# Shaping a minibinder's interface with a BON domain protein

The starting design is a helical minibinder of 82 residues, set against a BON domain-containing protein from the Cyanobacteriota/Melainabacteria group.

Target sequence: MGWLQRLFGMGKPQNAQVNATPSASYQAPAGADSNQVSPERVGLNGEYDQSGLAKRVALAFDQDQNLGDIDTLWVAQTGSTVVLKGKAPDQQILNQMVSIAQSVDGATDVDTNQVEIG

Starting design: MSRMEILERLADFIIDFLEADNAMEVIKAFGRYVLRVGLSKKIREKINKIKKRLKTAKISEEKKRRYTRILDETLEKGEKLQ

Modelled complex:
Amino acid sequence: MGWLQRLFGMGKPQNAQVNATPSASYQAPAGADSNQVSPERVGLNGEYDQSGLAKRVALAFDQDQNLGDIDTLWVAQTGSTVVLKGKAPDQQILNQMVSIAQSVDGATDVDTNQVEIG
Amino acid sequence: MSRMEILERLADFIIDFLEADNAMEVIKAFGRYVLRVGLSKKIREKINKIKKRLKTAKISEEKKRRYTRILDETLEKGEKLQ
């Protein structure tokens, strides 16, 4: 079971991209200042998505051959911060997850304070 | 790790991150997972703990009602499947 399925109950959309370009349908909700795109709110297909960063990080983990089978960790999004929680098999895997999460457009911080090793 | 243990840890994750932007989607996925794995006494206790934590979460009353509804529907459906 992949990260998108575990965290969001969804399969990979056909055109999903880790670093999707905001689409013409990107439309921030009423009450938000929509003068510019918030990178952390760009969804898997470039649409506005409150959880867009978390979904794109989950997709990035699904695409990695070492991370796709990990089922002991979870991803939360708080603004542009990616929060990991759970149990990583070892520090090398956790470092790889952090590196990948940091590379996803819109991520400004990766918080691992609630991750335990092994 | 067993499917039940994974579900228990997911419940613990939810309780700590009710204010997260993706909380509703994770709670929905959790509910579906409970219905596949089964509603154990321990999972029922975890759900009740999440509901208690929702009372003090720094989120809108609409979100509190919505999340509580998802959890209550999970309990109801899970009881019927036993």

The binder's first helix lies across target strand residues, including Trp74 and Lys85. The following loop reaches target Arg41 and the backbone around Gln77, while the second helix rests against target Phe8.

All structures and binding changes described here come from computational prediction, not from measurement. Each design modifies the incumbent, the best design so far, and is compared with it.

## The strand face and the third helix

The first design changes binder phenylalanine 13 to glutamine, in the first helix, where the ring lies against target Trp74, Val75, Ala76 and Lys85. This is predicted to weaken binding. Gln13 keeps only the Trp74 contact, and a polar amide is probably a poor cover for this largely nonpolar patch.

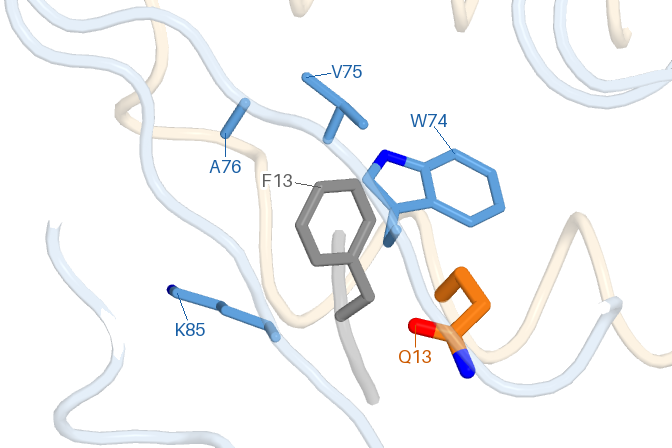
Phenylalanine 13 to glutamine, with the old side chain gray, the new one orange, and target Trp74, Val75, Ala76 and Lys85 blue. Here and below, any dashes link polar atoms that lie close in one sampled model; some don't hold up in repeat predictions, and the text doesn't count them.

In the binder's third helix, asparagine 48 to leucine alters a residue with no lasting target contact. The design ranks about the same. Leu48 does not engage the target either, which likely explains the indifference.

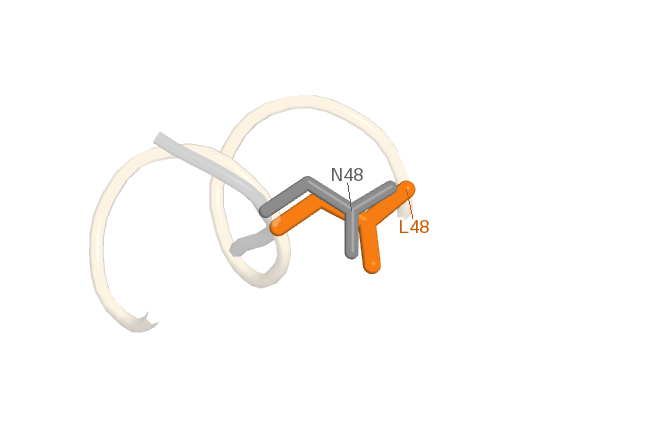
Asparagine 48 to leucine, with no target residue near enough to show.

## The connecting loop and its flanking helices

Binder aspartate 21 changes to tryptophan. This loop aspartate forms a salt bridge with target Arg41 and a hydrogen bond to the Gly79 backbone, while its own backbone bonds to target Ser51 and Gln77. Predicted affinity decreases sharply. The binder can no longer be placed reliably, plausibly because a bulky, neutral ring cannot reproduce that polar network.

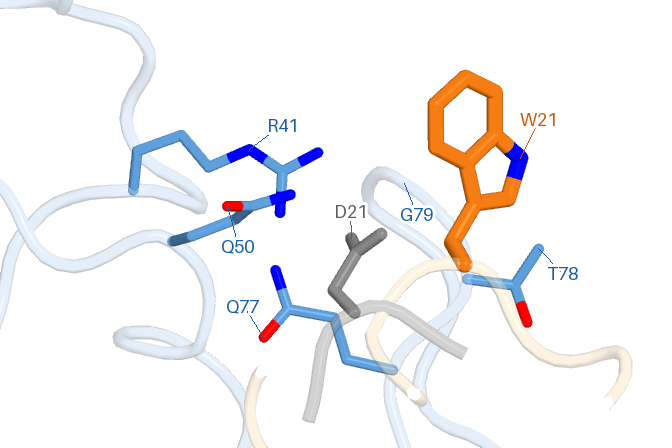
Aspartate 21 to tryptophan, near target Arg41, Gln77 and Gly79.

The next design pairs phenylalanine 17 to alanine with glutamate 25 to arginine. In the binder loop, Phe17 touches target Ala76, Val83, Lys85 and Gln114. In the second helix, Glu25 meets target Phe8 and Ser51 and pairs with Lys55, close to Asp49. The design ranks far worse, and its position on the target is uncertain. Lost packing or repulsion between arginine and target Lys55 could contribute, but the two cannot be separated.

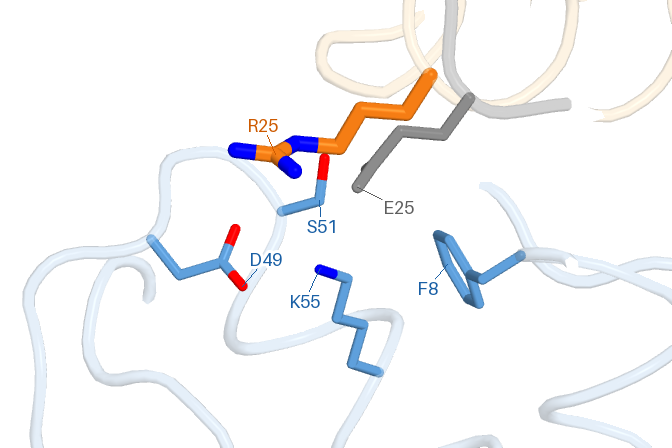
Glutamate 25 to arginine, with target Phe8, Asp49, Ser51 and Lys55.

Phenylalanine 17 to glutamate replaces the same loop ring, this time alongside alanine 29 to aspartate, at a second-helix position resting on target Phe8. Predicted affinity is essentially unchanged. Binder Glu17 touches target Ala76 and forms a salt bridge with Lys85, while binder Asp29 only grazes target Gln5, Arg6 and Leu7. The ring appears replaceable, although a gain from one change could mask a loss from the other.

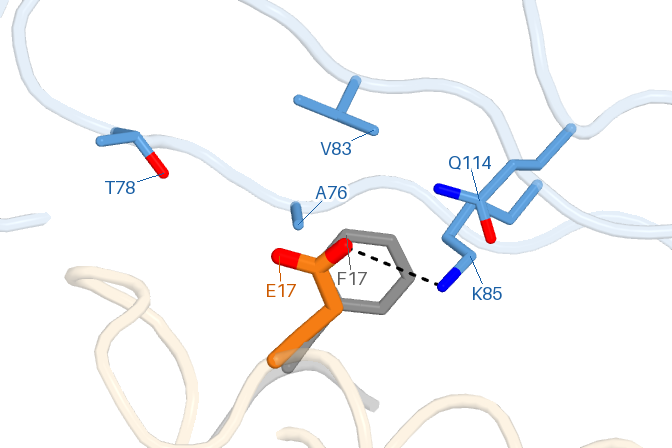
Phenylalanine 17 to glutamate, beside target Ala76, Val83, Lys85 and Gln114.

Phenylalanine 13 to isoleucine revisits the binder ring that spans the target strands from Trp74 to Lys85. This design ranks level with the incumbent. Ile13 retains contact with both of those residues, though not with target Val75 or Ala76. Set beside the glutamine result, this suggests that hydrophobic character matters more here than aromaticity.

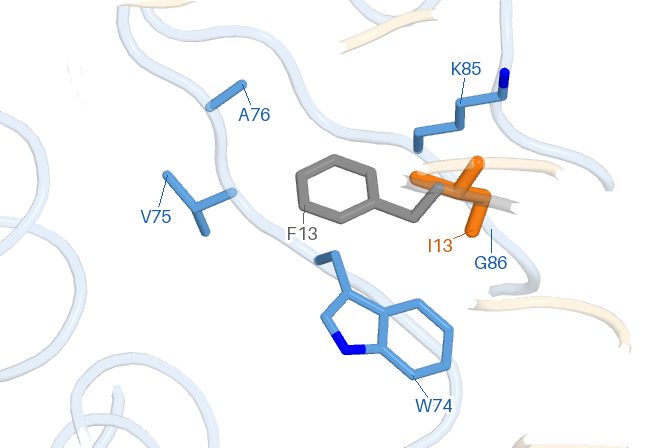
Phenylalanine 13 to isoleucine, with target Trp74, Val75, Ala76 and Lys85.

Aspartate 21 to glutamate lengthens the binder's partner for target Arg41 by one methylene group and keeps its charge. The change is expected to reduce affinity greatly. No dependable binding arrangement emerges, so charge alone seems insufficient. The carboxylate may need aspartate's exact reach to meet target Arg41 and Gly79 while the backbones stay paired.

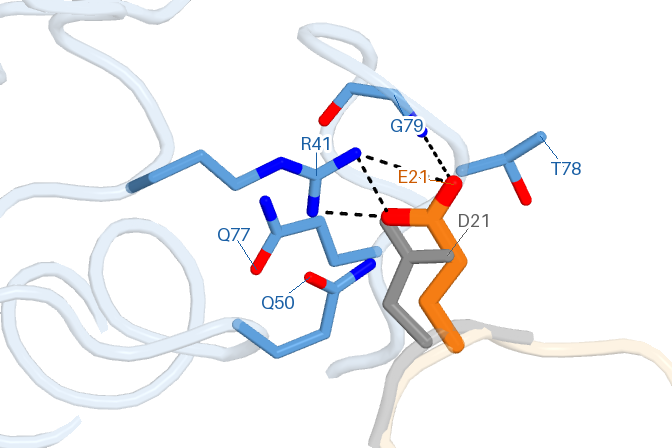
Aspartate 21 to glutamate, near target Arg41, Gln77 and Gly79.

Aspartate 21 to histidine puts a polar ring into the same site among target Arg41, Gln77 and Gly79. The design ranks far worse, again without a trustworthy placement. Histidine can form hydrogen bonds, but all three replacements point to a need for a side chain that is both short and negative. The starting design remains the incumbent.

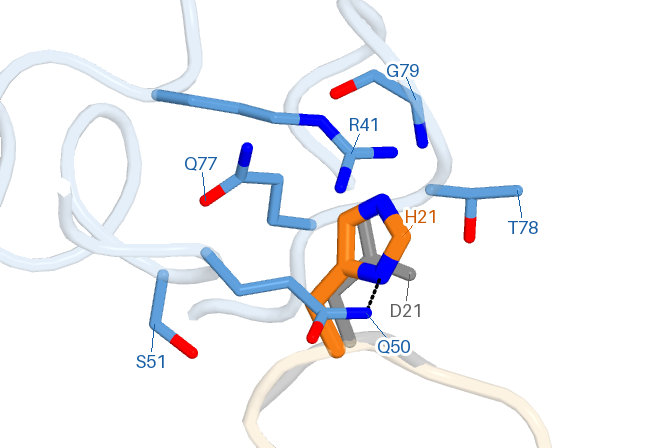
Aspartate 21 to histidine, with target Arg41, Ser51, Gln77 and Gly79.

## Along the target's Trp74 strand

Arginine 9 to aspartate reverses a charge in the binder's first helix, where the arginine leans on target Trp74 close to the positive Lys87. Predicted affinity increases greatly. Asp9 makes no persistent target contact, so relief of charge repulsion is a likely cause. Elsewhere, binder Tyr33 gains contact with target Trp74, and binder Asp21 and Arg32 gain hydrogen bonds to target Gln50 and the Arg6 backbone, respectively. This design becomes the incumbent.

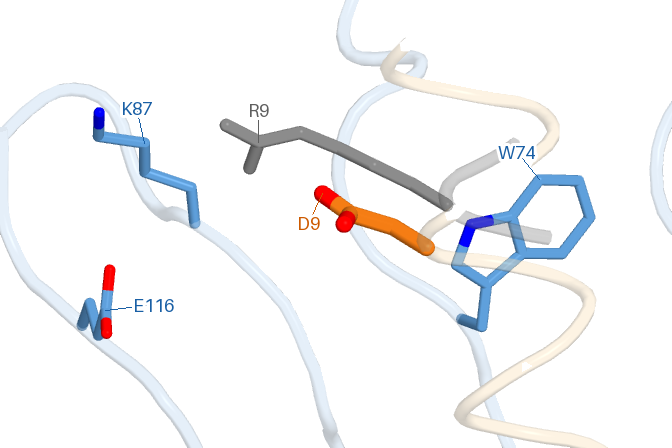
Arginine 9 to aspartate, with target Trp74, Lys87 and Glu116.

Leucine 10 to isoleucine reshapes the neighboring binder residue, which also rests on target Trp74. This is predicted to weaken binding substantially. Ile10 still touches the ring, so its own contacts do not explain the result. Branching nearer the backbone may shift how the helix sits, consistent with binder Arg32 and Tyr33 losing their hold on target Arg6.

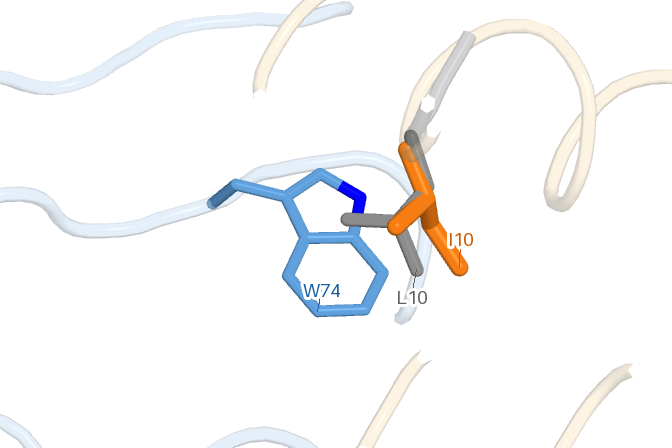
Leucine 10 to isoleucine, against target Trp74.

In the binder loop, asparagine 22 changes to glutamate. The asparagine touches target Ala76 and hydrogen bonds to the backbone of Val75 and Gln77. Predicted affinity decreases steeply. Glu22 contacts target Phe8 and Ala76 and keeps the Gln77 bond, but loses the one to Val75. An amide can both donate and accept hydrogen bonds, which probably suits this strand better than a longer carboxylate that only accepts.

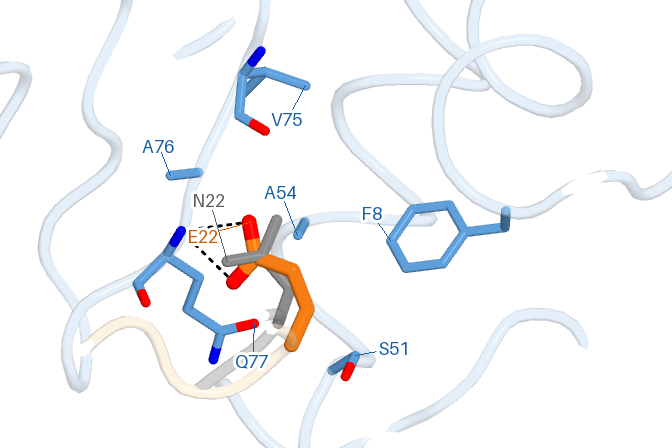
Asparagine 22 to glutamate, among target Phe8, Val75, Ala76 and Gln77.

## The two helices, from target Arg6 to Lys85

Tyrosine 33 to phenylalanine removes a hydroxyl from the binder's second helix, where the tyrosine now touches target Arg6 and Trp74. The ranking hardly moves, and the incumbent stays. Phe33 keeps only the Trp74 contact, suggesting that the hydroxyl and the packing against Arg6 add little.

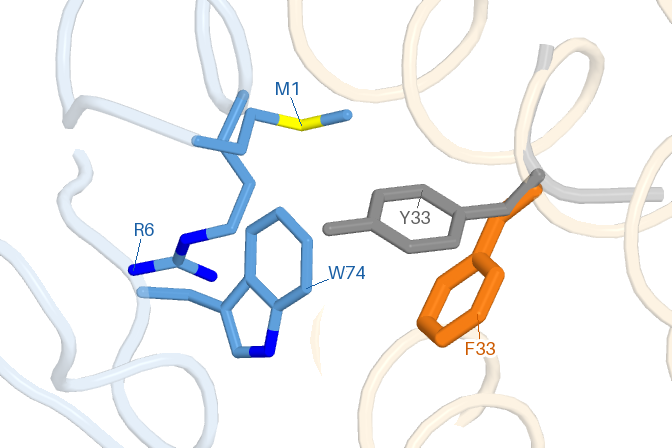
Tyrosine 33 to phenylalanine, with target Met1, Arg6 and Trp74.

Another design combines aspartate 9 to arginine with tyrosine 33 to glutamine. Binder Asp9 has no stable partner, whereas Tyr33 lies against target Arg6 and Trp74. The pair is expected to reduce affinity markedly. Arg9 returns to target Trp74, and Gln33 hydrogen bonds to the target's Arg6 backbone. The earlier single change at position 9 makes arginine the likelier culprit, though this design does not isolate it.

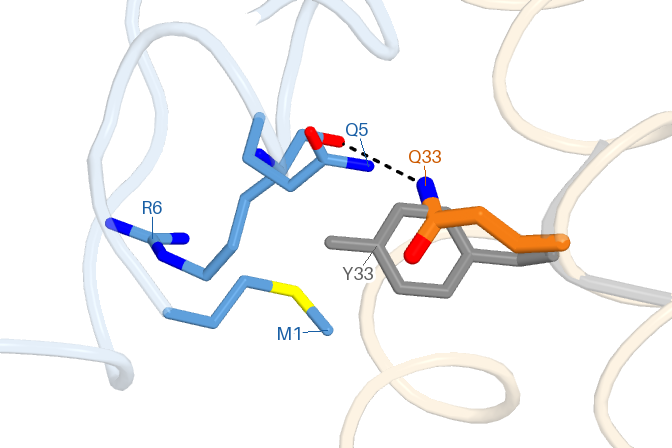
Tyrosine 33 to glutamine near target Met1, Gln5 and Arg6, with the old binder overlaid on the new pose.

Aspartate 16 to leucine comes together with tyrosine 33 to lysine. Binder Asp16, in the first helix, forms a salt bridge with target Lys85, and Tyr33 again starts against target Arg6 and Trp74. The design ranks far worse. Leu16 touches Lys85 without pairing with its charge, and Lys33 finds no lasting contact. The lost salt bridge, the lost ring or a positive charge near target Arg6 could each play a part.

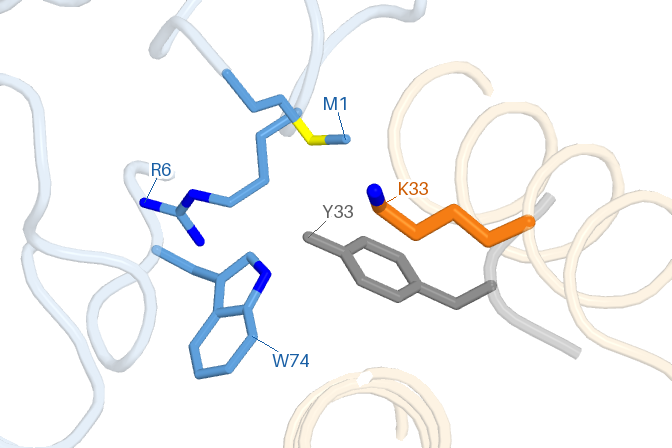
Tyrosine 33 to lysine, with target Met1, Arg6 and Trp74.

Aspartate 16 to serine changes only the binder's salt-bridge partner for target Lys85. Predicted affinity decreases. Ser16 merely brushes target Lys85 and Gln114, and binder Tyr33 loses contact with target Trp74. A short, neutral side chain seems a poor substitute for the carboxylate here.

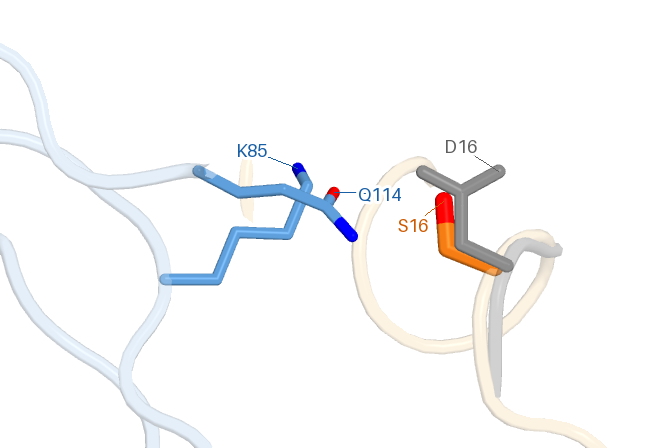
Aspartate 16 to serine, near target Lys85 and Gln114.

Glutamate 25 to aspartate and tyrosine 33 to glutamine both alter the binder's second helix. In the incumbent, Glu25 touches only target Phe8, while Tyr33 meets target Arg6 and Trp74. Together the changes are predicted to strengthen binding. Asp25 keeps Phe8 and adds a hydrogen bond to target Ser51 and a salt bridge with Lys55, despite the nearby negative Asp49. Gln33 bonds to the backbone of target Gln5 and Arg6. Either set of polar contacts may account for the gain, and both changes pass into the new incumbent.

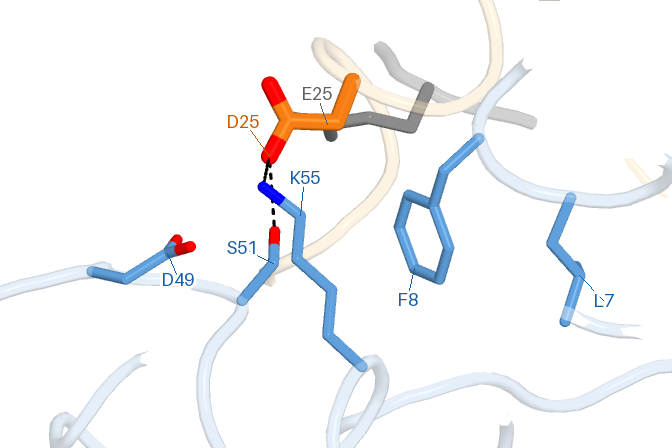
Glutamate 25 to aspartate, with target Phe8, Asp49, Ser51 and Lys55.

## Around target Ala76 and Val83

Leucine 10 to valine shortens a binder contact with target Trp74, while alanine 20 to tyrosine enlarges a loop residue that scarcely reaches target Ala76 and Gln77. The combination ranks far worse. Val10 still meets Trp74, and Tyr20 lies against target Ala76, Gln77 and Val83. However, binder Phe13 loses target Val75 and Ala76, and binder Ile6 loses Trp74. Either change might unseat the first helix.

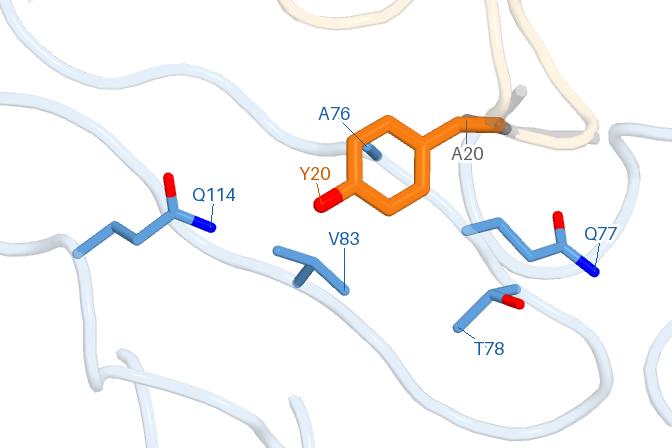
Alanine 20 to tyrosine, beside target Ala76, Gln77 and Val83.

Alanine 20 to leucine changes that same lightly engaged loop position, together with alanine 29 to serine over target Phe8. This is expected to reduce affinity greatly. Binder Leu20 reaches target Thr78 and Val83, and binder Ser29 bonds to the backbone of target Leu7, Phe8 and Gly9. Yet binder Ile6 and Phe13 suffer the same losses as in the previous design. Bulk at position 20 may pry the helix away, although neither design tests that alone.

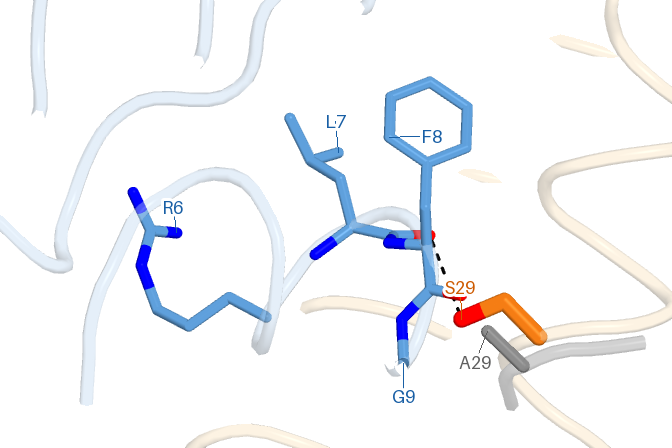
Alanine 29 to serine, with target Arg6, Leu7, Phe8 and Gly9.

Phenylalanine 17 to serine removes the binder loop's ring from target Ala76, Val83, Lys85 and Gln114. The change is expected to enhance affinity, and the design becomes the incumbent. Ser17 hydrogen bonds to target Lys85, binder Asp16 trades its salt bridge with that lysine for a backbone hydrogen bond, and binder Phe13 gains target Leu7. A small polar residue may let the loop settle more comfortably. The trade also suggests that the value of Asp16 is not tied to one salt bridge.

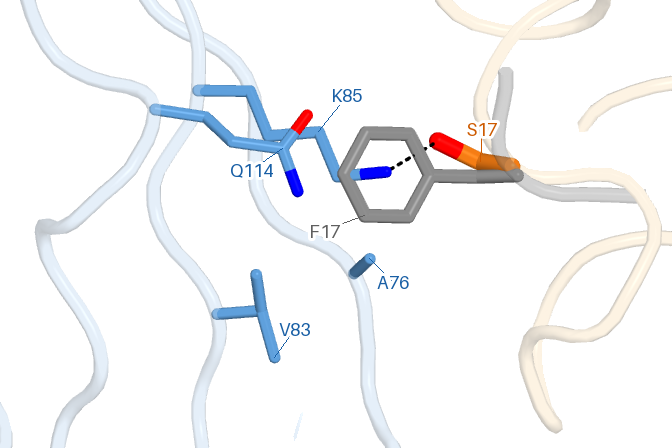
Phenylalanine 17 to serine, with target Ala76, Val83, Lys85 and Gln114.

## The interface as a whole

The best design overall carries arginine 9 to aspartate, phenylalanine 17 to serine, glutamate 25 to aspartate and tyrosine 33 to glutamine. It ranks far better than the start, and its interface is predicted with confidence.

Final design: MSRMEILEDLADFIIDSLEADNAMDVIKAFGRQVLRVGLSKKIREKINKIKKRLKTAKISEEKKRRYTRILDETLEKGEKLQ

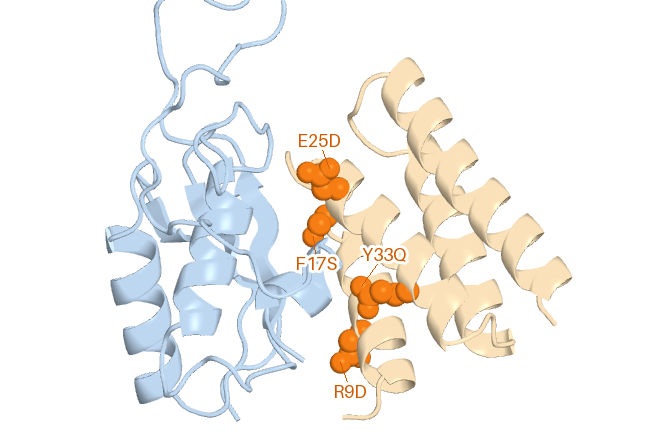
The whole final complex, with the target pale blue, the binder pale orange and side chains that differ from the start as orange spheres.

The predictions favor a binder anchored by short polar loop residues: Asp21 facing target Arg41, and Asn22 bonding to the backbone of target Val75 and Gln77. Over target Trp74, they favor leucine at binder position 10 and a hydrophobic residue, phenylalanine or isoleucine, at 13. Near target Lys85 and Lys87, they prefer aspartate at binder positions 9 and 16 and serine at 17. On the second helix, Asp25 and Gln33 are favored as a pair, reaching target Lys55 and the Arg6 backbone.

The predictions argue against replacing binder Asp21 or Asn22, even with glutamate, and against arginine at 9, isoleucine at 10, glutamine at 13 and serine at 16. Large residues at 20 and positive ones at 25 or 33 also look risky, though that evidence comes only from paired changes. On this target, suitable length, shape and charge appear to matter more than added contact.